The starting design is a 115-residue nanobody, modeled with all three of its binding loops against a largely helical patch of a bacterial YdhG-like domain-containing protein.

Target sequence: MAAPKTQQTDEDPQALIDGIGDERKRDDADRLLRLMAEATGEPPKRWGPTMIGFGSFHYRYASGHEGDTMKVGFAPRKTALTLYGLQGHARSAELLSGLGKHTLGKGCVYIKRLDDVDTDVLRELIAHAHAEAEGSLDSHA

Starting nanobody: QLQLVESGGGLVQAGGSMRLSCAASRNKKFFLMGWHRQAPGKQRELVAKIRFYTTDYADSVKGRFTISRDNTKNTVYLQMNSLKVEDTAVYYCAARDIFTMKDYWGQGTQVTVSS

Predicted complex (target, then binder):
Amino acid sequence: MAAPKTQQTDEDPQALIDGIGDERKRDDADRLLRLMAEATGEPPKRWGPTMIGFGSFHYRYASGHEGDTMKVGFAPRKTALTLYGLQGHARSAELLSGLGKHTLGKGCVYIKRLDDVDTDVLRELIAHAHAEAEGSLDSHA
Amino acid sequence: QLQLVESGGGLVQAGGSMRLSCAASRNKKFFLMGWHRQAPGKQRELVAKIRFYTTDYADSVKGRFTISRDNTKNTVYLQMNSLKVEDTAVYYCAARDIFTMKDYWGQGTQVTVSS
């Protein structure tokens, strides 16, 4: 995802889901909202016009560029649910291998139907990614 | 004002069964719903809680009590089987709003298990 930077807003996360016309896709988005809330213990928050995030952290690059981003989240898209923050952690590859039907993008996971994945594995993948997500400066200490 | 209203309490003989219900007075999406109880002279304790996909029980009620929820009615249930005298308590419904993570409590319902 290139610029512009996506910001957390006060917009209602449920309104985004309720606006999905296709009943199956709306139900899947609502199920994913509930699953991510349960796995993270975080309230859902809107990020930009299309995303729902759970947790946040501050990042700062060596260049001095900094901002806030979500720990994990998703966007309900026309062709798939796009899940963010689930790659690049210690157990990500292991958990993804047992997830069921999905495809990978740059830093994201695409799921067409939640019925195609193991929801217990997905819950664990989300919980792991949330616990491992940090915009920490510890690498500079 | 949001209210949680418990029902289904009363008197029951040991070995008997009872079902508690708790309904919210307004539509809300609750992340967590559950039951706590407080026996005379004791502190309030968790009995059972239910999220969207998982349940948890106090050890003292495992295998005897079952929690369930109906999200379309914003209602949580507690099925209590094989009741014991030590289950006598005021039972409180609790729920946590998914968006604010604030907790709401009911007024409580008395359950009395006679020997």

Every structure here is computed, and every effect on binding is a judgment of that predicted interface, not a measurement. Residues are numbered sequentially along each chain, without an antibody numbering scheme.

The nanobody gathers around the target's Glu38. In its CDR2 loop, Phe52, Tyr53 and Thr54 hydrogen-bond to this glutamate through their backbones, while Arg51 rests against it. In CDR1, Phe31 covers target Ala37 and Glu38, and Lys29 reaches target Gln14 and Asp30. CDR3 lays the hydrophobic Ile98, Phe99 and Met101 over a neighboring surface that includes the target's Pro13, Pro43 and Pro44. Each variant is built on and compared with the working design, meaning the best one so far.

Does T54R damage the interface? Yes, predicted binding suffers. The binder's Thr54 hydrogen-bonds to target Glu38 through both its backbone and its hydroxyl. Arginine might seem a natural partner for a glutamate, but this variant has no reliably predicted position on the target. A long side chain may be unable to reproduce threonine's close-range bond.

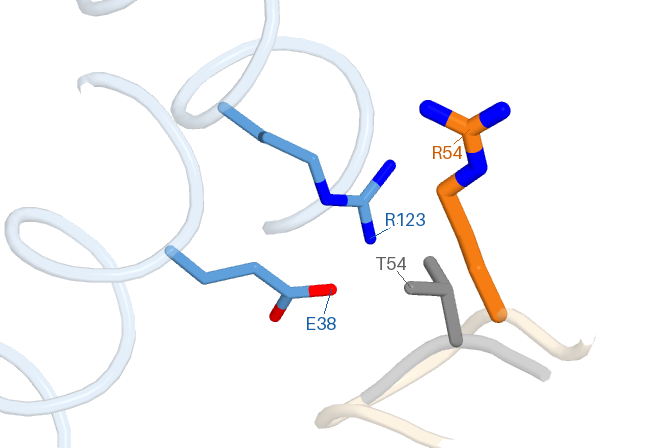
Close-up of T54R, with the old side chain in gray, the new one in orange, and target Glu38 and Arg123 in blue. Only one of the repeated predictions is pictured each time, with dashes for its possible hydrogen bonds; only those that persist from model to model count as bonds in the text.

Does binding get better or worse with F52N? Worse, the prediction says. The binder's Phe52 lies against target Arg34, whose long side chain offers a good resting surface for a ring. With the smaller, polar asparagine, the nanobody's placement becomes uncertain, plausibly for want of that packing.

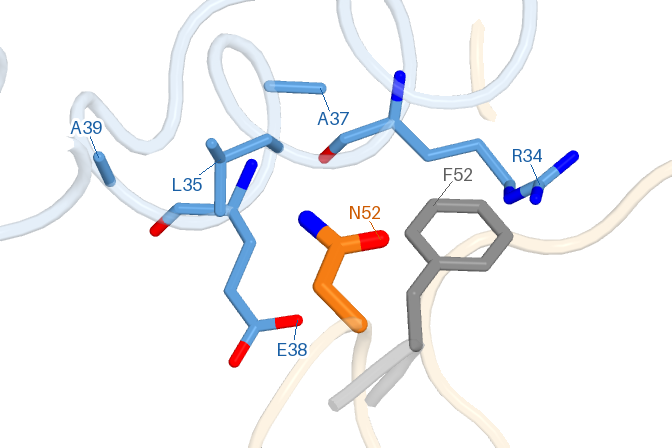
F52N laid onto the working design's pose, near target Arg34, Leu35 and Glu38.

Is I98F favorable or unfavorable for binding? Unfavorable, as computed. Ile98 in CDR3 fits against target Ala37 and Pro44. Phenylalanine is also hydrophobic, yet no dependable complex emerges, which suggests that size and shape matter at this spot.

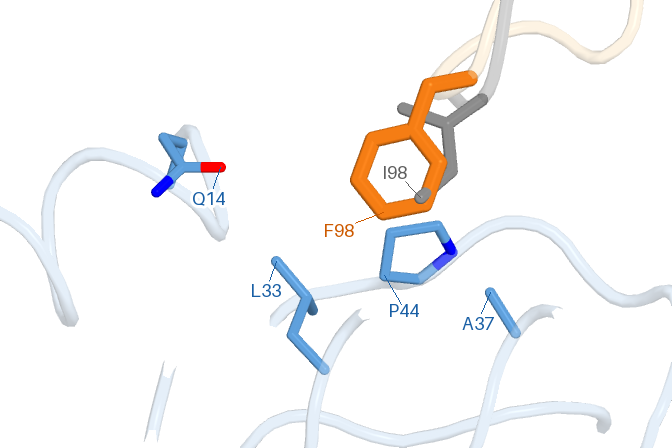
I98F with target Gln14, Leu33, Ala37 and Pro44.

What's the verdict on F31I together with T54I? Weaker binding is predicted. The pair removes the ring over target Ala37 and Glu38 along with the hydroxyl that bonds to Glu38. The resulting arrangement is too uncertain to read, and neither substitution can be blamed separately.

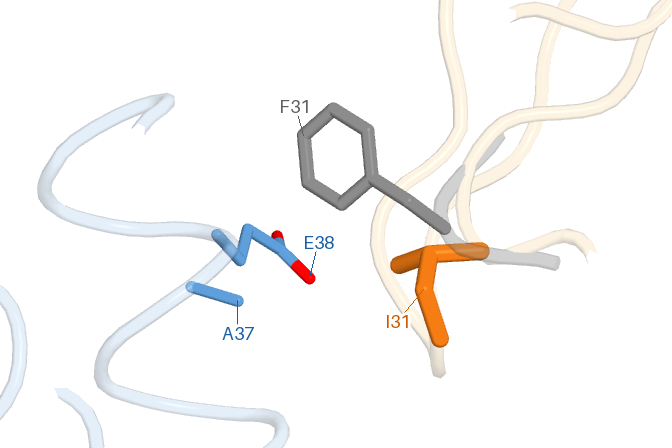
F31I superimposed on the working design's pose, beside target Ala37 and Glu38.

Does Y53A enhance affinity, reduce it or leave it alone? It reduces predicted affinity. The binder's Tyr53 spreads across target Arg34, Leu35 and Glu38. Alanine could in principle keep the backbone bond to Glu38, but the variant finds no convincing fit, so a methyl group probably covers too little of the helix.

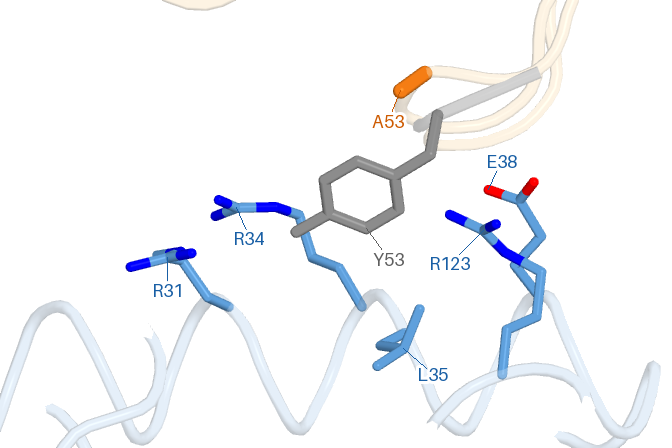
Y53A overlaid on the working design's pose, among target Arg31, Arg34, Leu35, Glu38 and Arg123.

Would I98W make a stronger or a weaker binder? A weaker one is expected. Tryptophan puts an even larger ring where isoleucine meets target Ala37 and Pro44, and the binding geometry is left in doubt. Together with the phenylalanine result, this points to a site better suited to a compact aliphatic side chain.

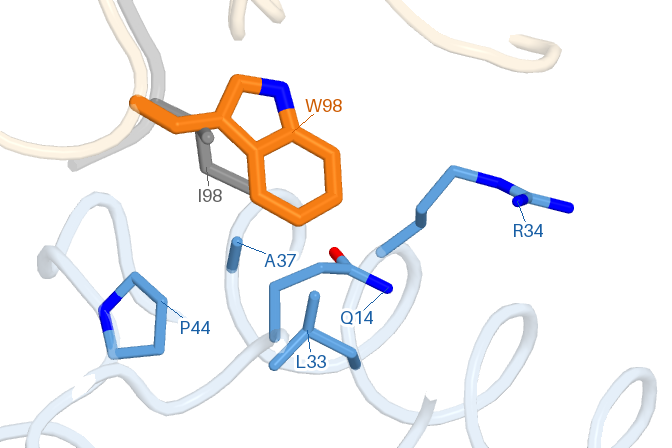
I98W laid onto the working design's pose, near target Leu33, Arg34, Ala37 and Pro44.

Do R51Q and T54E together harm the interface? Yes, binding is predicted to weaken. Both original residues touch target Glu38, and the pair removes a positive charge while adding a negative one beside it. Repulsion is a reasonable guess, though there is no trustworthy structure to confirm it or to divide the blame.

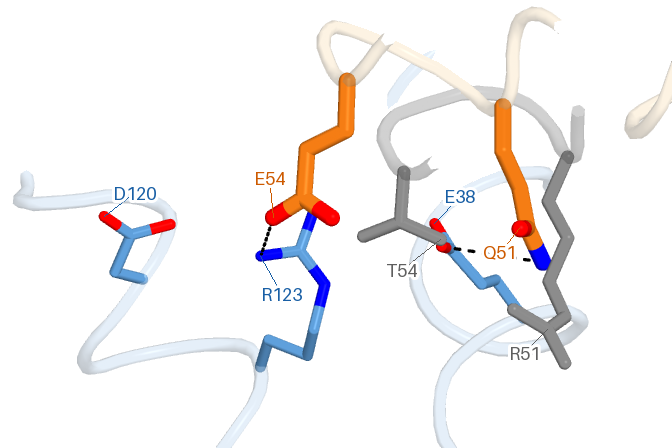
R51Q and T54E with target Glu38, Asp120 and Arg123.

Is binding better or worse with F31H and F99Y? Worse, as modeled. The binder's Phe31 contacts target Ala37 and Glu38, while its Phe99 sits against target Pro13, Gln14 and Pro44. Both replacements keep a ring but add polarity, which may be costly to bury. Their new contacts cannot be established, nor their effects separated.

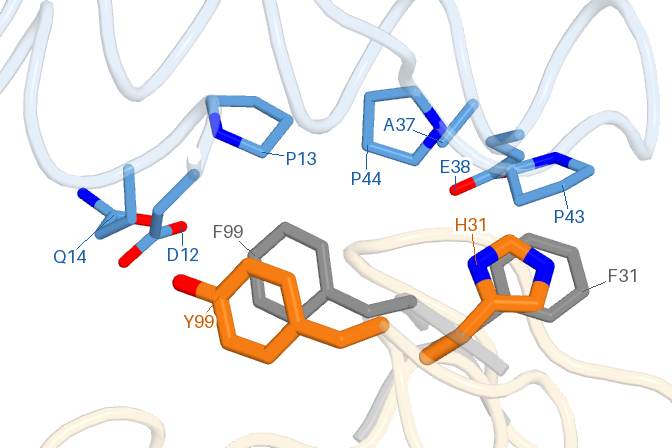
F31H and F99Y superimposed on the working design's pose, with target Pro13, Gln14, Ala37, Glu38 and Pro44.

Is the combination of F31Y and F52V favorable or unfavorable? The prediction is unfavorable. It adds a hydroxyl to the ring over target Ala37 and Glu38 and replaces the ring on target Arg34 with a short branched group. The nanobody no longer settles clearly into place. Lost packing on Arg34 would echo F52N, but either substitution could be responsible.

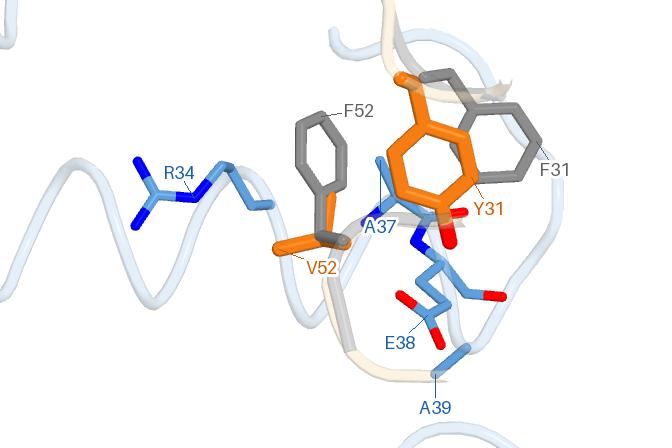
F31Y and F52V overlaid on the working design's pose, near target Arg34, Ala37 and Glu38.

How does T54D fare? Poorly, with weaker computed binding. Aspartate is close to threonine in size, but it swaps a hydrogen-bond donor for a negative charge next to target Glu38. That mismatch could explain why no credible bound arrangement appears.

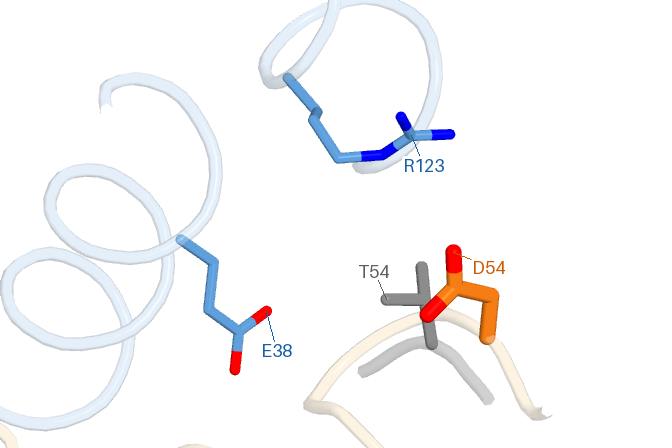
T54D beside target Glu38 and Arg123.

Does F31H paired with T54I raise affinity, lower it or make no difference? Modeled affinity falls. The packing on target Ala37 and Glu38 and the hydroxyl bond to Glu38 are again altered together, and the complex is poorly defined. Each substitution has already appeared in another losing pair, but neither has been isolated.

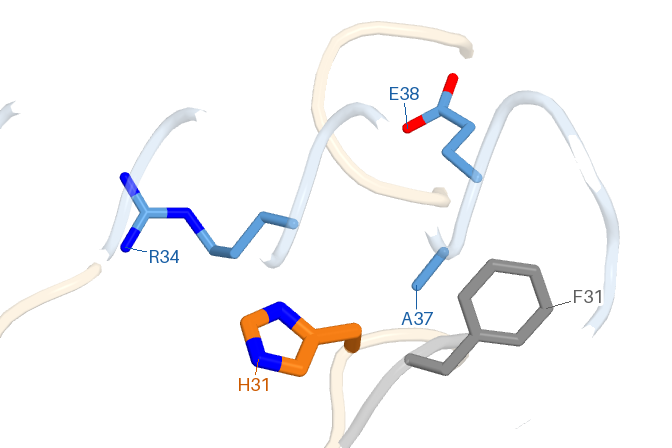
F31H laid onto the working design's pose, with target Arg34, Ala37 and Glu38.

Would F52S leave the binder stronger or weaker? Weaker, by prediction. Serine offers little to replace the ring lying on target Arg34, and where the variant sits is unclear. As with asparagine, the likely lesson is that binder position 52 needs a broad packing surface.

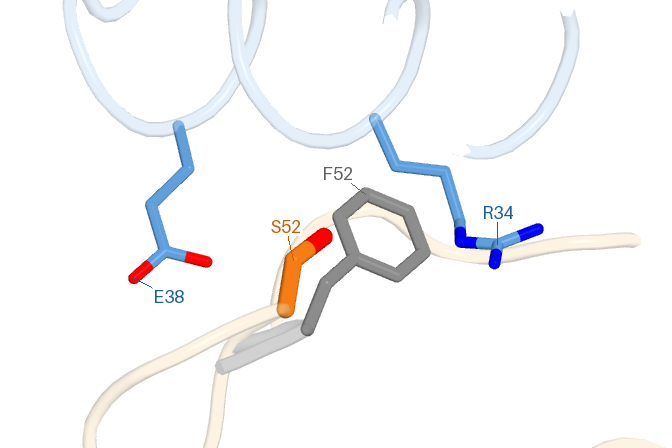
F52S superimposed on the working design's pose, beside target Arg34 and Glu38.

Does M101R hurt the interface? Yes, computed binding declines, so the starting sequence remains the working design. Met101 in CDR3 leans on target Glu42 and Pro43. Arginine could in theory pair with that glutamate, but no well-supported complex results. Methionine's flexible, nonpolar contact may be worth more here than an opposite charge.

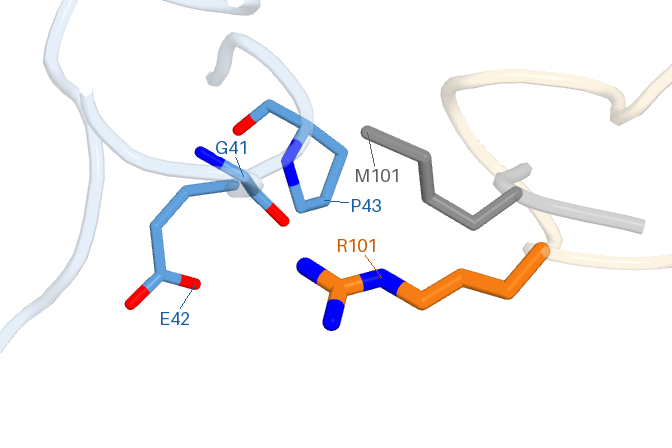
M101R overlaid on the working design's pose, near target Gly41, Glu42 and Pro43.

Does binding get better or worse with F31L? Far better, according to the prediction, and this variant becomes the working design. Leucine touches the same target residues as phenylalanine, Ala37 and Glu38. Elsewhere, binder Arg51 gains a hydrogen bond to the Glu38 backbone and binder Tyr53 reaches target Thr119, while binder Ile98 loses touch with target Pro44. The smaller side chain may let CDR2 seat more closely, although these contacts alone hardly explain so large a gain.

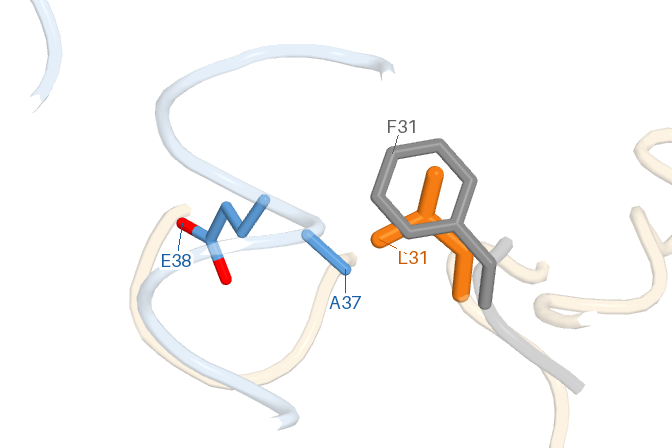
F31L with target Ala37 and Glu38.

Is Y53F favorable or unfavorable? Neither: it looks neutral in the prediction and is not carried forward. In the working design, Tyr53 hydrogen-bonds to the backbone of target Arg31 and contacts target Leu35, Glu38 and Thr119. Phenylalanine gives up Arg31 and Thr119, picks up target Arg34, and keeps the rest, including its backbone bond to Glu38. The hydroxyl appears dispensable.

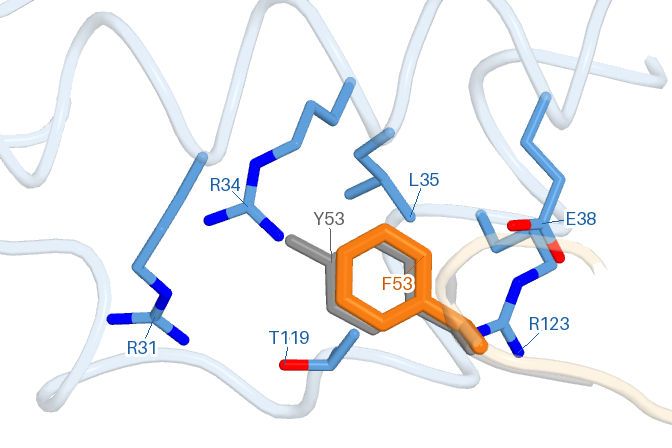
Y53F among target Arg31, Arg34, Leu35, Glu38, Thr119 and Arg123.

What's the verdict on Y53I? Predicted binding improves, and the substitution joins F31L in the working design. Isoleucine drops tyrosine's bond to target Arg31 and its packing against Glu38, but keeps the backbone bond to Glu38 and nestles against target Leu35, Thr119 and now Arg123. Binder Phe52 gains contact with target Arg31 and Leu35, and binder Lys29 with target Arg34, although binder Arg51 loses its bond to the Glu38 backbone. Given the earlier alanine result, position 53 seems to need hydrophobic bulk, and a branched side chain may supply it while leaving more room for the neighboring ring.

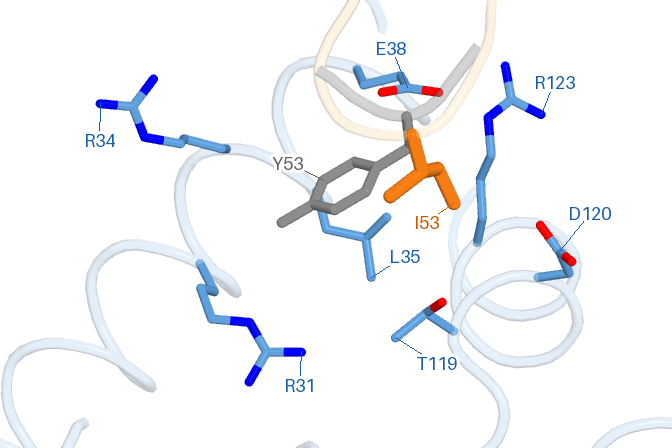
Y53I with target Arg31, Leu35, Glu38, Thr119 and Arg123.

Do R51K and F52Y together enhance affinity, reduce it or leave it unchanged? They enhance predicted affinity, and both enter the working design. Lys51 rests on target Glu38 as the arginine did, but no longer holds a positive charge close to target Arg123. Tyr52 preserves the packing on target Arg31, Arg34 and Leu35 and the backbone bond to Glu38, and adds a hydrogen bond to Arg31. Reduced repulsion and the added bond are both plausible causes, and this variant cannot tell them apart.

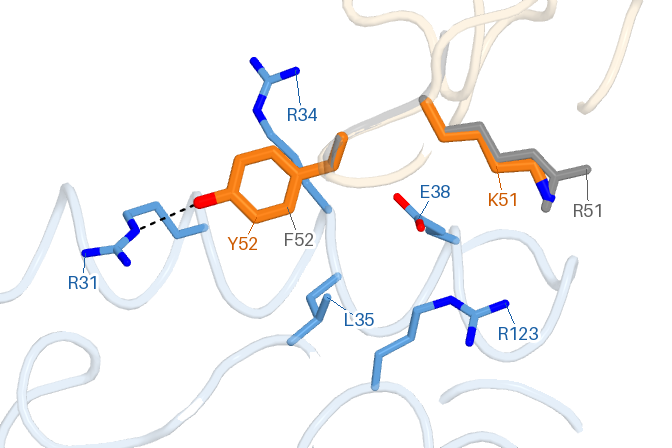
R51K and F52Y with target Arg31, Arg34, Leu35, Glu38 and Arg123.

Would K29H give a stronger or a weaker binder? A far weaker one is predicted, so lysine stays. The binder's Lys29 forms a salt bridge with target Asp30, hydrogen-bonds to target Gln14 and lies along target Arg34 despite their shared charge. Histidine, shorter and mostly neutral, makes no consistent contact with the target. Binder Leu31 also loses target Ala37, and binder Tyr52 lets go of target Arg31. New contacts from Tyr52 to target Glu38 and from Met101 to target Gly41 do not compensate, suggesting that the lysine helps position the wider interface.

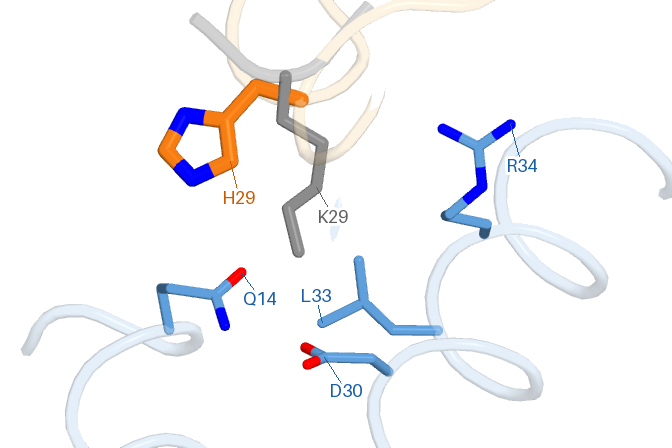
K29H near target Gln14, Asp30, Leu33 and Arg34.

The best design overall carries F31L, R51K, F52Y and Y53I. Its interface is predicted with confidence, and its computed binding is far better than that of the starting design.

Final nanobody: QLQLVESGGGLVQAGGSMRLSCAASRNKKFLLMGWHRQAPGKQRELVAKIKYITTDYADSVKGRFTISRDNTKNTVYLQMNSLKVEDTAVYYCAARDIFTMKDYWGQGTQVTVSS

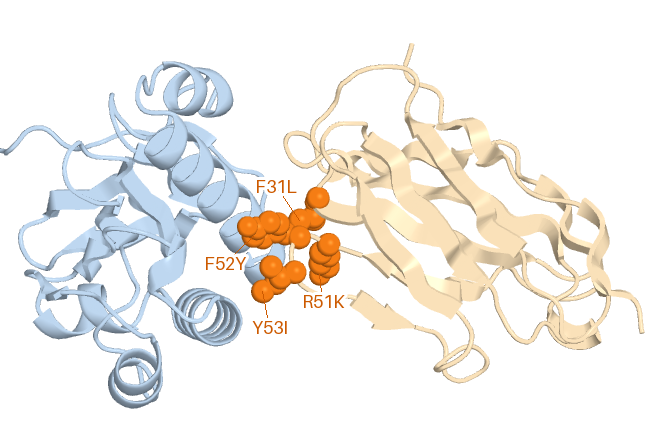
The whole final complex, with the target in pale blue, the binder in pale orange and the side chains that differ from the start as orange spheres.

For this target, the predictions favor a binder that holds Glu38 with the backbone of CDR2 positions 52 to 54 and the hydroxyl of Thr54. Around that anchor, they favor an aromatic ring at binder position 52 against target Arg31, Arg34 and Leu35, and isoleucine at 53 against target Leu35, Thr119 and Arg123. Tyrosine at 52 and lysine at 51 are supported as a pair. In CDR1, leucine at 31 is strongly preferred to phenylalanine over target Ala37 and Glu38, and lysine at 29 supplies the reach and charge for target Asp30 and Gln14. CDR3 does best with its hydrophobic Ile98, Phe99 and Met101 intact.

On the binder, the same predictions argue against small polar residues at 52, alanine at 53, a charge of either sign at 54, aromatic bulk at 98, arginine at 101 and histidine at 29. Although the target patch is rich in charged residues, a nearby glutamate is not reason enough to add an arginine: the modeled interface does better with well-placed hydrogen bonds and side chains sized to pack against the surface.